The surface that the binder covered on the bacterial ATP synthase subunit delta was mostly helical, a patch of valines, leucines and a phenylalanine set among charged and amide side chains, with loops and a short stretch of strand alongside. The binder was a 64-residue helical minibinder. Every structure and every effect on binding described here was computed, and none was measured.

Target sequence: MVQQLSSLRGSSAEALQVLGEQVDGDRYTLEEFAALADDLFRAAALLRSEPALRRAVTDVSTPAEAKSSLVHGLLDGKLGAPAVDLLAQAVGLRWVAARDLADAVEHLGVVAAVRSAGRRESVRLSDELFVVAQVVEENAELRIALSDPVRSTDDKRELLRGLLAQRALPATVALVEQALAGSFRSFHAAVSEYQKVAAATQGEGVALVRVARELTEAERTRLEQALSTQYGRPVHLNIEVDPSLLGGMRVEIGDDVIDGTVVSRLDDARRRLAG

Starting binder sequence: MTIEELREKFEEFREAKRNGEISDIEEELKFLFNLGFELLELIRESDDEDDVEEAHILFFEARA

Backbone model:
């Protein structure tokens, strides 16, 4: 089941859910998922750069078959058939806002990129994206280089590839490069969303945990279990030690922020059930 | 790599940076990315609680 973007609402959310079947995990080989991801990222970029196209393919007064034929006419032979077929289906669905189509196509590209890494590497992928987010957050010179409007996107891609070479999964590199597209309010926001998609694609949640002092393995296990119980799914922890944090713990998961008092109460409940 | 080897590489890096021997920001960033990836892999793969705890600590120190 494909994880939905939390920002899409109404018919756009329904359309994304329908399209999610086209990127289900058994549909393609890993290599085919990688190619599909690239094609979907290119399709989203095209929709964002061409307002007249975006309006034409989301216009509810235009018959779905005409919009699908336009997609085929424009993209057959230019993108792989899986991507063209997906987009042709997408333009026949109802979107609340014209930008929602491009956002949905990009999201499905992210899901395809995650699936291209394979199930065994999904946690590693999420962890690599976390490291990327942390290093960029802590290095002002890199942030400035990535946000510089004079520097070409190709130059930024080459910079990121050079920095990540030899250790990062190909899917990590693809997603980090896609984070440059400007579809989110910042590079960090894009990478953070991709972490959530990576974990959700494998049926897991992702929690960013900030603590004043390192957790013991036992404490980490208890927190993981408590959050997994509360959210009804496995939860993967990315833990950052921040000594400037005045006491306790802060947990960010999805849109929720949990302070140390809430975490302590979850711990208490778990101990009673275990005892 | 072992946590001891990663700690040693980090301390060599800090010493070199303190001495002005690392002037290329790209070299510094490549080191930080690679260290981060190695540490998270160790945390994910290791059965040794002490190694995992040290890896989290080193990860935090590398941010500074």
């Amino acid at each position: 089941m494909v994880q939905q973007l939390s920002s899409l609402r109404g018919s756009s959310a329904e359309a994304l859910q329908v399209l999610g079947e086209q990127v289900d995990g058994d549909r393609y080989t890993l290599e085919e998922f990688a190619a599909l991801a690239d094609d979907l990222f290119r399709a989203a970029a095209l929709l964002r750069s061409e307002p007249a196209l975006r309006r034409a393919v989301t216009d509810v007064s235009t018959p779905a078959e005409a919009k699908s034929s336009l997609v085929h006419g424009l993209l057959d032979g230019k993108l792989g058939a899986p991507a063209v077929d997906l987009l042709a289906q997408a333009v026949g669905l109802r979107w609340v806002a014209a930008r929602d189509l491009a956002d949905a196509v990009e999201h499905l590209g992210v899901v395809a990129a995650v699936r291209s890494a394979g199930r065994r590497e999904s946690v590693r992928l999420s962890d690599e994206l976390f490291v990327v987010a942390q290093v960029v957050e802590e290095n002002a010179e890199l942030r400035i280089a990535l946000s510089d409007p004079v520097r070409s996107t190709d130059d930024k891609r080459e910079l990121l590839r050079g920095l990540l070479a030899q250790r990062a999964l190909p899917a990590t590199v693809a997603l980090v490069e896609q984070a440059l597209a400007g579809s989110f309010r910042s590079f960090h926001a894009a990478v953070s969303e991709y972490q959530k998609v990576a974990a959700a694609t494998q049926g897991e949640g992702v929690a960013l945990v900030r603590v004043a002092r390192e957790l013991t393995e036992a404490e980490r296990t208890r927190l993981e279990q408590a959050l997994s119980t509360q959210y009804g799914r496995p939860v993967h922890l990315n833990i950052e030690v921040d000594p400037s944090l005045l006491g306790g713990m802060r947990v960010e998961i999805g849109d929720d922020v949990i302070d140390g008092t809430v975490v302590s109460r979850l711990d208490d409940a778990r101990r009673r059930l275990a005892g | 790599m072992t946590i001891e080897e990663l700690r040693e590489k980090f301390e060599e890096f800090r010493e070199a940076k303190r001495n002005g021997e690392i002037s290329d920001i790209e070299e510094e960033l490549k080191f930080l990315f690679n260290l981060g990836f190695e540490l998270l892999e160790l945390i994910r793969e290791s059965d040794d609680e002490d190694d995992v705890e040290e890896a989290h600590i080193l990860f935090f120190e590398a941010r500074a």

The first mutant carried p.Leu29Tyr, in the binder's second helix, and the predicted effect was large and positive. The starting design could not be placed on the target with any confidence, but now Tyr29 lay against the target's Asn139, Leu142 and Leu163 and hydrogen-bonded to the backbone of Leu142. Tyrosine probably suited this partly polar spot because it offers both a ring to cover leucines and a hydroxyl to fix its direction. This mutant became the running best.

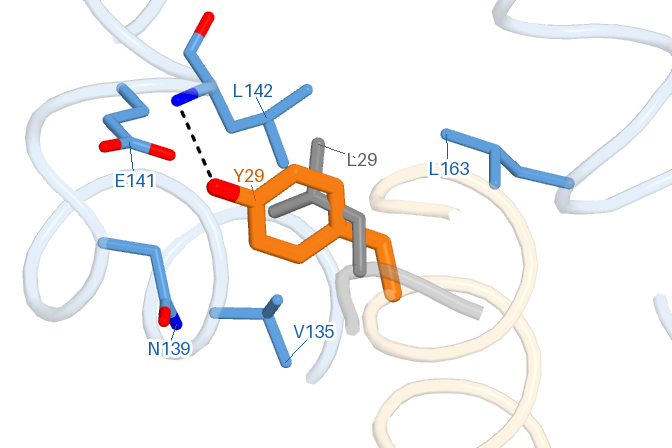
The p.Leu29Tyr site, with the old side chain in gray, the new one in orange, and target residues Val135, Asn139, Glu141, Leu142 and Leu163 in blue. These views use one predicted model apiece and draw its polar contacts as dashes; the description keeps to bonds found in a majority of the models.

Further along the same helix, p.Arg44Ala had a strongly negative predicted effect. Arg44 had rested on the target's Val123 and Arg124 and formed a salt bridge with Asp127. With alanine there, the binder no longer had a reliable placement. The bridge and the long side chain apparently outweighed the cost of sitting near the positive charge of Arg124, and Arg44 was kept.

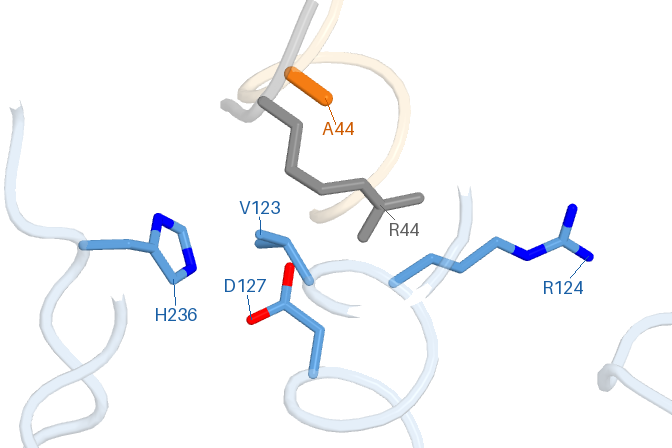
The p.Arg44Ala mutant laid onto the earlier design's pose, beside target residues Val123, Arg124, Asp127 and His236.

For p.Leu40Lys, also in the second helix, the predicted effect was positive. Leu40 had touched the target's Asp127 and Val131, whereas Lys40 ran along Asp127 and Phe130 and hydrogen-bonded to Asn238 in the strand. Lysine's methylenes can stand in for some of leucine's packing while its amine reaches a polar partner, which may explain the gain. Elsewhere, binder Phe37 picked up target Val132, binder Glu53 came near the like charge of target Glu217, and binder Arg63 left target Gln134. Lys40 joined Tyr29 in the running best.

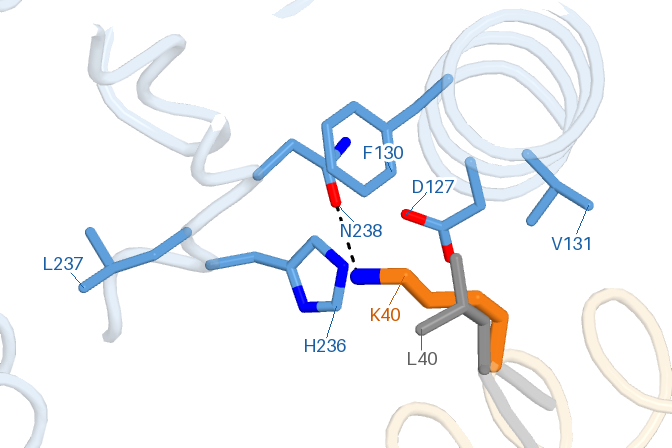
The p.Leu40Lys site with target residues Asp127, Phe130, Val131 and His236 to Asn238.

The predicted effect of p.Arg44Lys was negative, and by a wide margin. Although the charge was conserved, arginine's hold on the target's Val123, Arg124 and Asp127 gave way to a complex too uncertain to interpret. Positive charge alone seemed insufficient, perhaps because lysine is shorter and lacks the flat guanidinium group that pairs so well with a carboxylate. The running best stood.

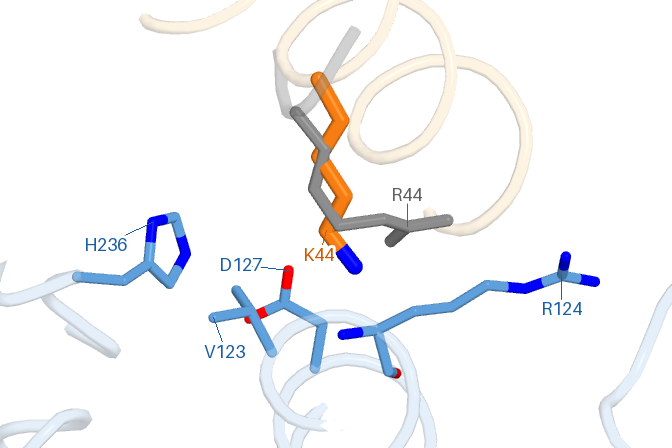
The p.Arg44Lys site with target residues Val123, Arg124, Asp127 and His236.

With p.Arg44Asp, the prediction was again heavily negative. The model found no dependable arrangement of the two chains, and the mutation was dropped. In the earlier pose, a short acidic side chain would face the target's Asp127, plausibly exchanging a salt bridge for repulsion, and any attraction to target Arg124 evidently did not compensate.

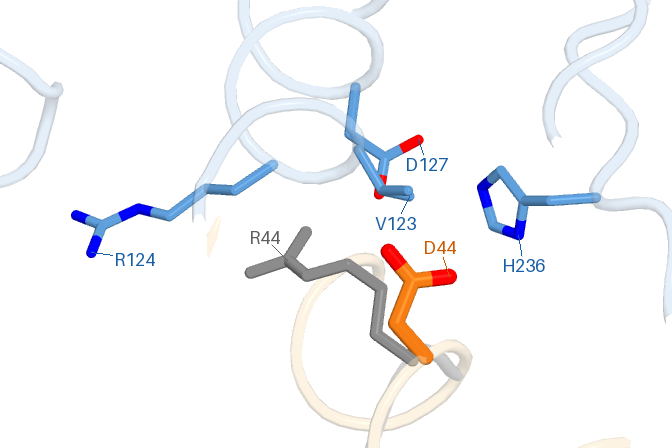
The p.Arg44Asp mutant superposed on the earlier design's pose, with target residues Val123, Arg124, Asp127 and His236.

The mutation p.Arg44Ile produced a large negative predicted effect. This time there were contacts to read: Ile44 still met the target's Val123 but had lost Arg124 and the bridge to Asp127, while binder Glu38 gained target Arg167. Hydrophobic contact seemed to replace only part of what arginine did, so the running best was unchanged.

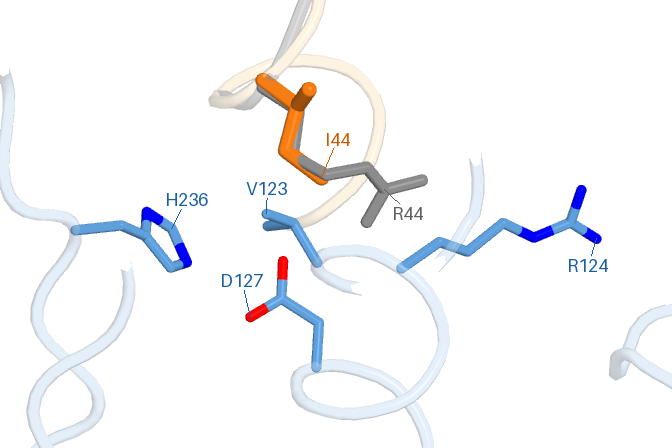
The p.Arg44Ile site with target residues Val123, Arg124, Asp127 and His236.

In the third helix, p.Phe59Leu was predicted to have a sharply negative effect. Phe59 had lain across the target's Phe130 and Val131, and with leucine the binder's position became uncertain. Leucine is also hydrophobic, so the likelier loss was the reach and broad face of the ring. Phe59 stayed.

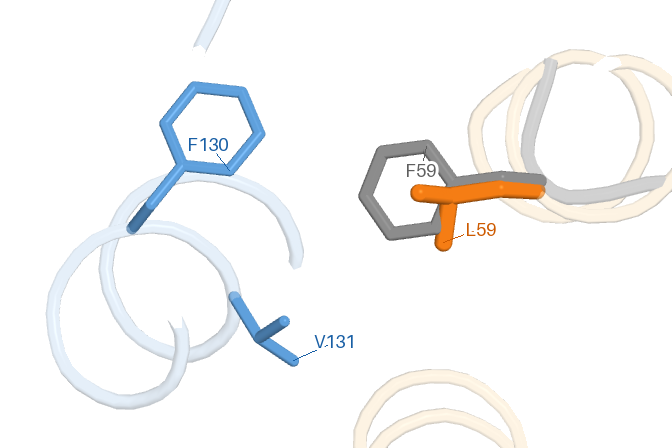
The p.Phe59Leu mutant laid onto the earlier design's pose, next to target residues Phe130 and Val131.

The double mutant p.Arg44Lys + p.Arg63Met had a negative predicted effect and was not kept. Lys44 touched only the target's Val123, without bridging to Asp127. In the binder's C-terminal loop, Arg63 had paired with target Glu214, whereas Met63 settled on Val135. Binder Glu26 shifted from target Leu159 to Gly162 and Leu163, and binder Glu28 approached the like charge of target Glu141. The binder's Tyr29 also lost its backbone hydrogen bond, and its Phe37 lost target Val132. Since the setback was smaller than with p.Arg44Lys alone, Met63 may have compensated in part through hydrophobic contact, although it was never tried by itself.

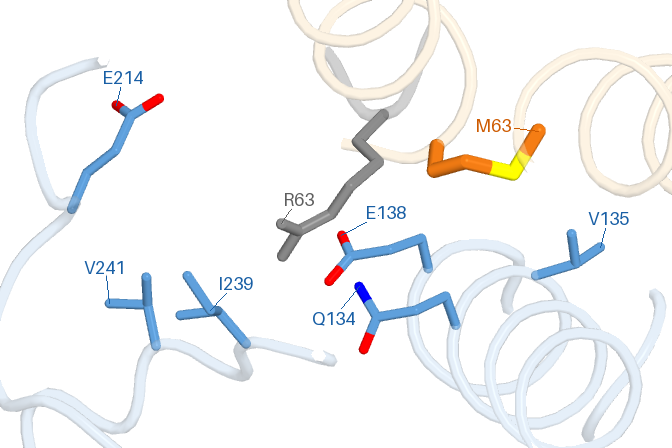
The p.Arg63Met site with target residues including Gln134, Val135, Glu138 and Glu214.

Combining p.Glu53His + p.Phe59Leu in the third helix gave a strongly negative predicted effect. Glu53 had sat against the target's Glu217, so histidine might have eased a repulsion, but the ring that covered target Phe130 and Val131 was gone too, and no trustworthy pose emerged. Because p.Phe59Leu had done the same alone, little could be learned about His53 except that it offered no rescue. Neither mutation was retained.

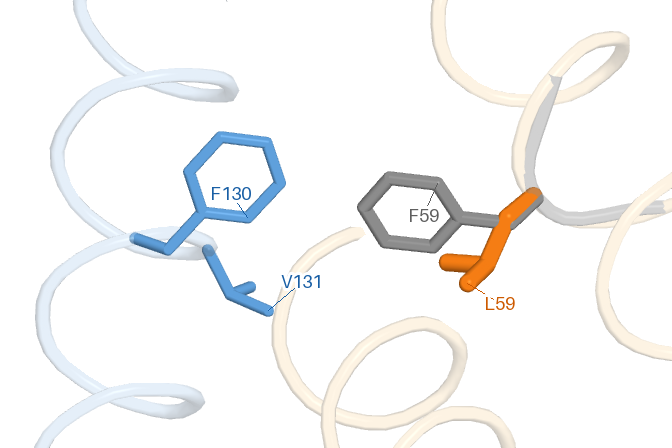
The p.Phe59Leu site of the double mutant, laid onto the earlier design's pose, with target residues Phe130 and Val131.

Back in the second helix, the predicted effect of p.Phe37Trp was large and negative. Phe37 had nestled among the target's Glu128, Val131, Val132, Leu164, Arg167 and Ala168, and Trp37 kept all of these but Val132. Binder Lys30 gained target Leu163, and binder Glu53 was no longer close to the charge of target Glu217. These modest changes did not explain so large a drop, though the bulkier indole may have fitted the site poorly. The running best kept Phe37.

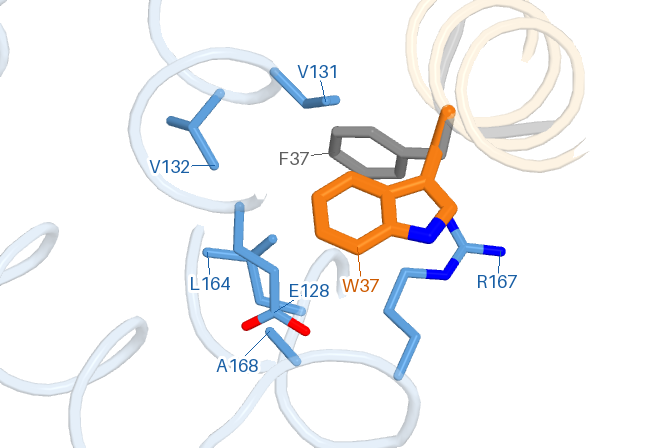
The p.Phe37Trp site, with the old binder laid onto the new pose, among target residues Glu128, Val131, Val132, Leu164, Arg167 and Ala168.

Next came p.Phe37Leu + p.Ile43Val, whose predicted effect was steeply negative. Leu37 reached the target's Glu128, Val131 and Arg167 but no longer Val132, Leu164 or Ala168, and binder Glu38 gained a contact with Arg167. Binder position 43, in the same helix, only grazed target His236 with either side chain. The contacts pointed toward position 37, although this mutant alone could not separate the two mutations. Both were discarded.

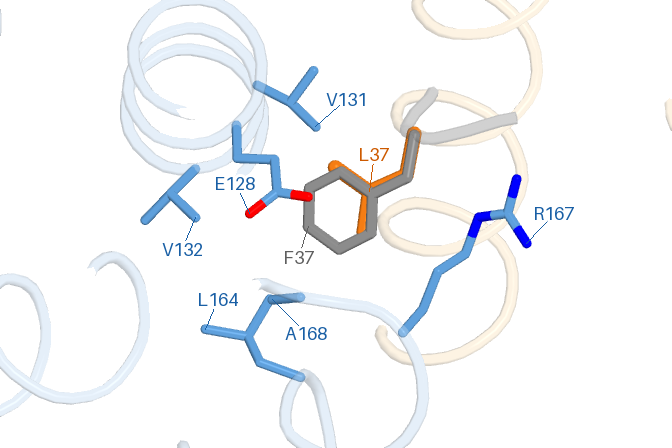
The p.Phe37Leu site of the double mutant, with target residues Glu128, Val131, Val132, Leu164, Arg167 and Ala168.

On its own, p.Phe37Leu also had a large negative predicted effect and was set aside. Leu37 held on to the target's Ala168 this time, and binder Glu38 again met target Arg167, but Val132 and Leu164 remained out of reach. This mutation was therefore sufficient for a severe loss. Taken with tryptophan, it suggested a site matched to the size and flatness of a phenyl ring.

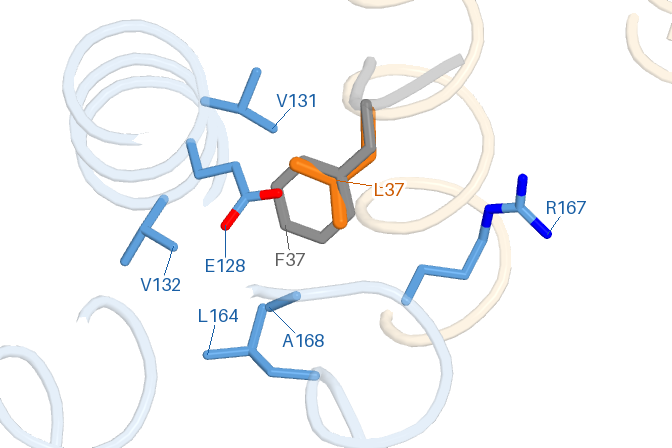
The single p.Phe37Leu mutation with target residues Glu128, Val131, Val132, Leu164, Arg167 and Ala168.

For p.Glu26Arg + p.Leu32Gln + p.Phe37Ile + p.Arg44Ala, all in the second helix, the prediction was strongly negative. Arg26 lay on the target's Leu159 as glutamate had, and Gln32 kept target Val135 while adding a hydrogen bond to Asn139. Ile37, however, lost target Val132, Leu164 and Ala168, and Ala44 gave up arginine's partners and merely brushed target His236. Binder Phe33 slid from target Val135 and Leu142 toward Glu128, Val131 and Ala168, and binder Ile25 left target Glu141. Earlier mutants made positions 37 and 44 the likely causes, but the blame could not be apportioned, and none of the four was carried forward.

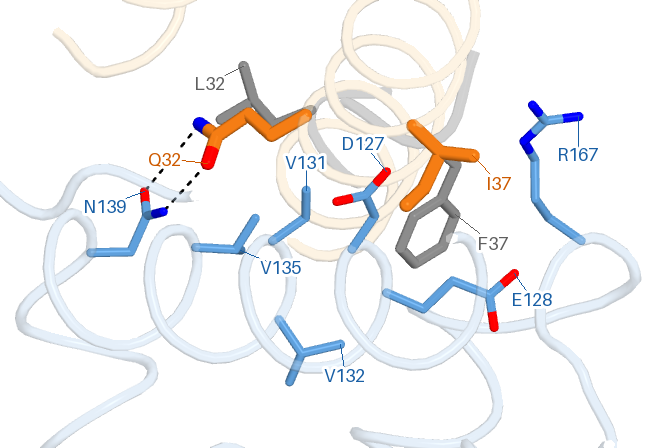
The p.Phe37Ile and p.Leu32Gln sites with target residues including Glu128, Val131, Val135, Asn139 and Arg167.

The pair p.Asn34Asp + p.Gly36Lys, in the middle of the second helix, had a positive predicted effect. Asn34 had only skimmed the target's Leu163 and Arg167, whereas Asp34 sat against Arg167, a suitable neighbor for an acid. Gly36 had scarcely reached target Val131, but Lys36 stretched over Val131 and Val135 and hydrogen-bonded to Gln134. Replacing glycine also tends to steady a helix. Either mutation, or both, could have supplied the gain. Around them, binder Lys30 gained a hydrogen bond to target Gln166, binder Phe33 gained target Val131, and binder Glu28 drew near the like-charged target Glu141. The binder's Tyr29 lost its backbone hydrogen bond and its Phe37 lost target Val132 and Arg167, so those contacts appeared dispensable. Both mutations entered the running best.

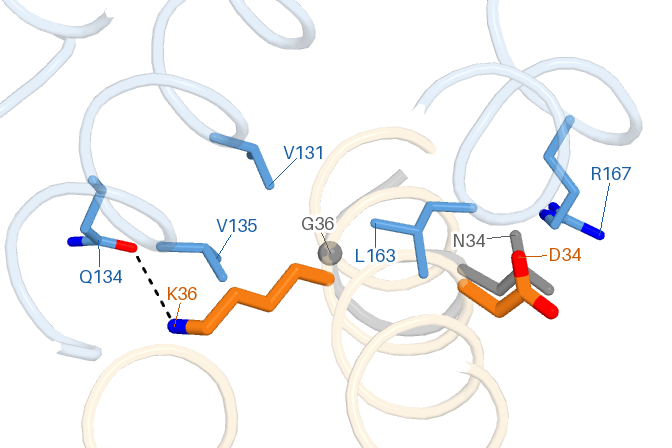
The p.Gly36Lys and p.Asn34Asp sites with target residues Val131, Gln134, Val135, Leu163 and Arg167.

With p.Glu8Lys + p.Ile22Leu + p.Leu32Ile + p.Phe60Asn, the predicted effect was positive. Position 8 in the first helix and position 22 in the following loop made no lasting contact with the target before or after. Ile32 touched target Val135 more lightly than leucine had, and in the third helix Asn60 only grazed target Glu214, where phenylalanine had rested. Binder Lys36 exchanged its contact with Val135 for a salt bridge to target Glu138, while the binder's Ile25 and Glu28 both withdrew from target Glu141. The new bridge and the eased repulsion may have helped, but contacts at the mutated positions did not explain the gain, and no single mutation could be credited. All four were kept.

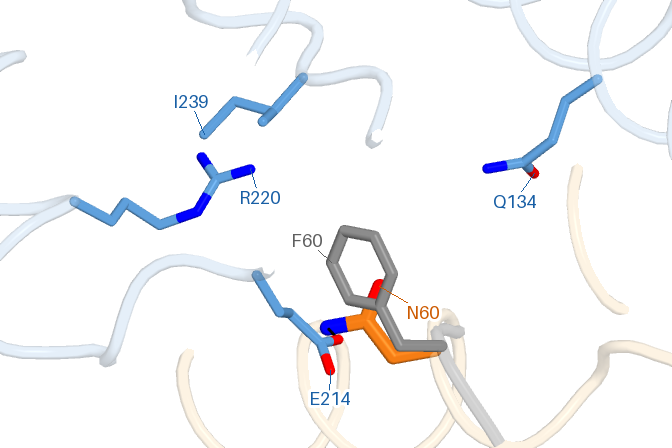
The p.Phe60Asn site with target residues Gln134, Glu214, Arg220 and Ile239.

That mutant was the best design overall, carrying p.Glu8Lys + p.Ile22Leu + p.Leu29Tyr + p.Leu32Ile + p.Asn34Asp + p.Gly36Lys + p.Leu40Lys + p.Phe60Asn. Relative to the start, the predicted effect was large and positive, and the interface was modelled with confidence.

Final binder sequence: MTIEELRKKFEEFREAKRNGELSDIEEEYKFIFDLKFELKELIRESDDEDDVEEAHILFNEARA

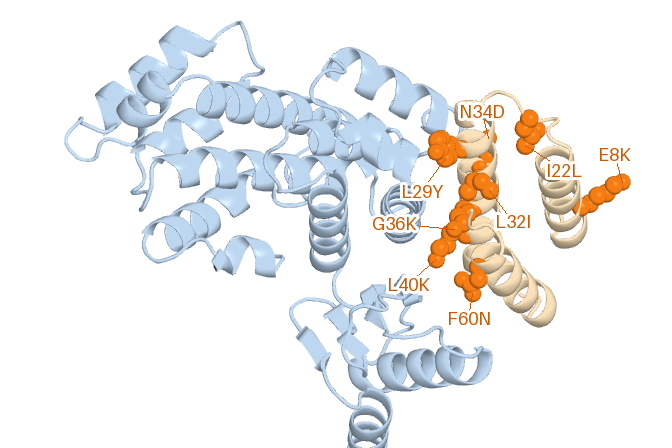
The whole final complex, with the target in pale blue, the binder in pale orange, and the side chains that differ from the start as orange spheres.

What the predictions favored against this target was a second helix that laid aromatic rings along the hydrophobic patch: Tyr29 on the target's Asn139 and Leu142, Phe33 among its valines and leucines, and Phe37 reaching its Leu164 and Ala168. From the third helix, Phe59 covered target Phe130, Val131 and Gln134. Around these rings they favored long, basic side chains with polar partners on the target, namely Arg44 with Asp127, Lys40 with Asn238, Lys36 with Gln134 and Glu138, Lys30 with Gln166, and Arg63, by the end, with Glu138. The binder's acidic Asp34 and Glu38 faced target Arg167. The evidence was firmest for binder positions 29, 37, 40, 44 and 59, each of which was mutated alone, while the rest depended on combined mutations or on the modelled contacts. The predictions argued against larger or aliphatic replacements for Phe37, against leucine for Phe59, and against every substitute tried for Arg44, even lysine. At those positions they favored a particular shape and reach, and matching the hydrophobicity or charge was not enough.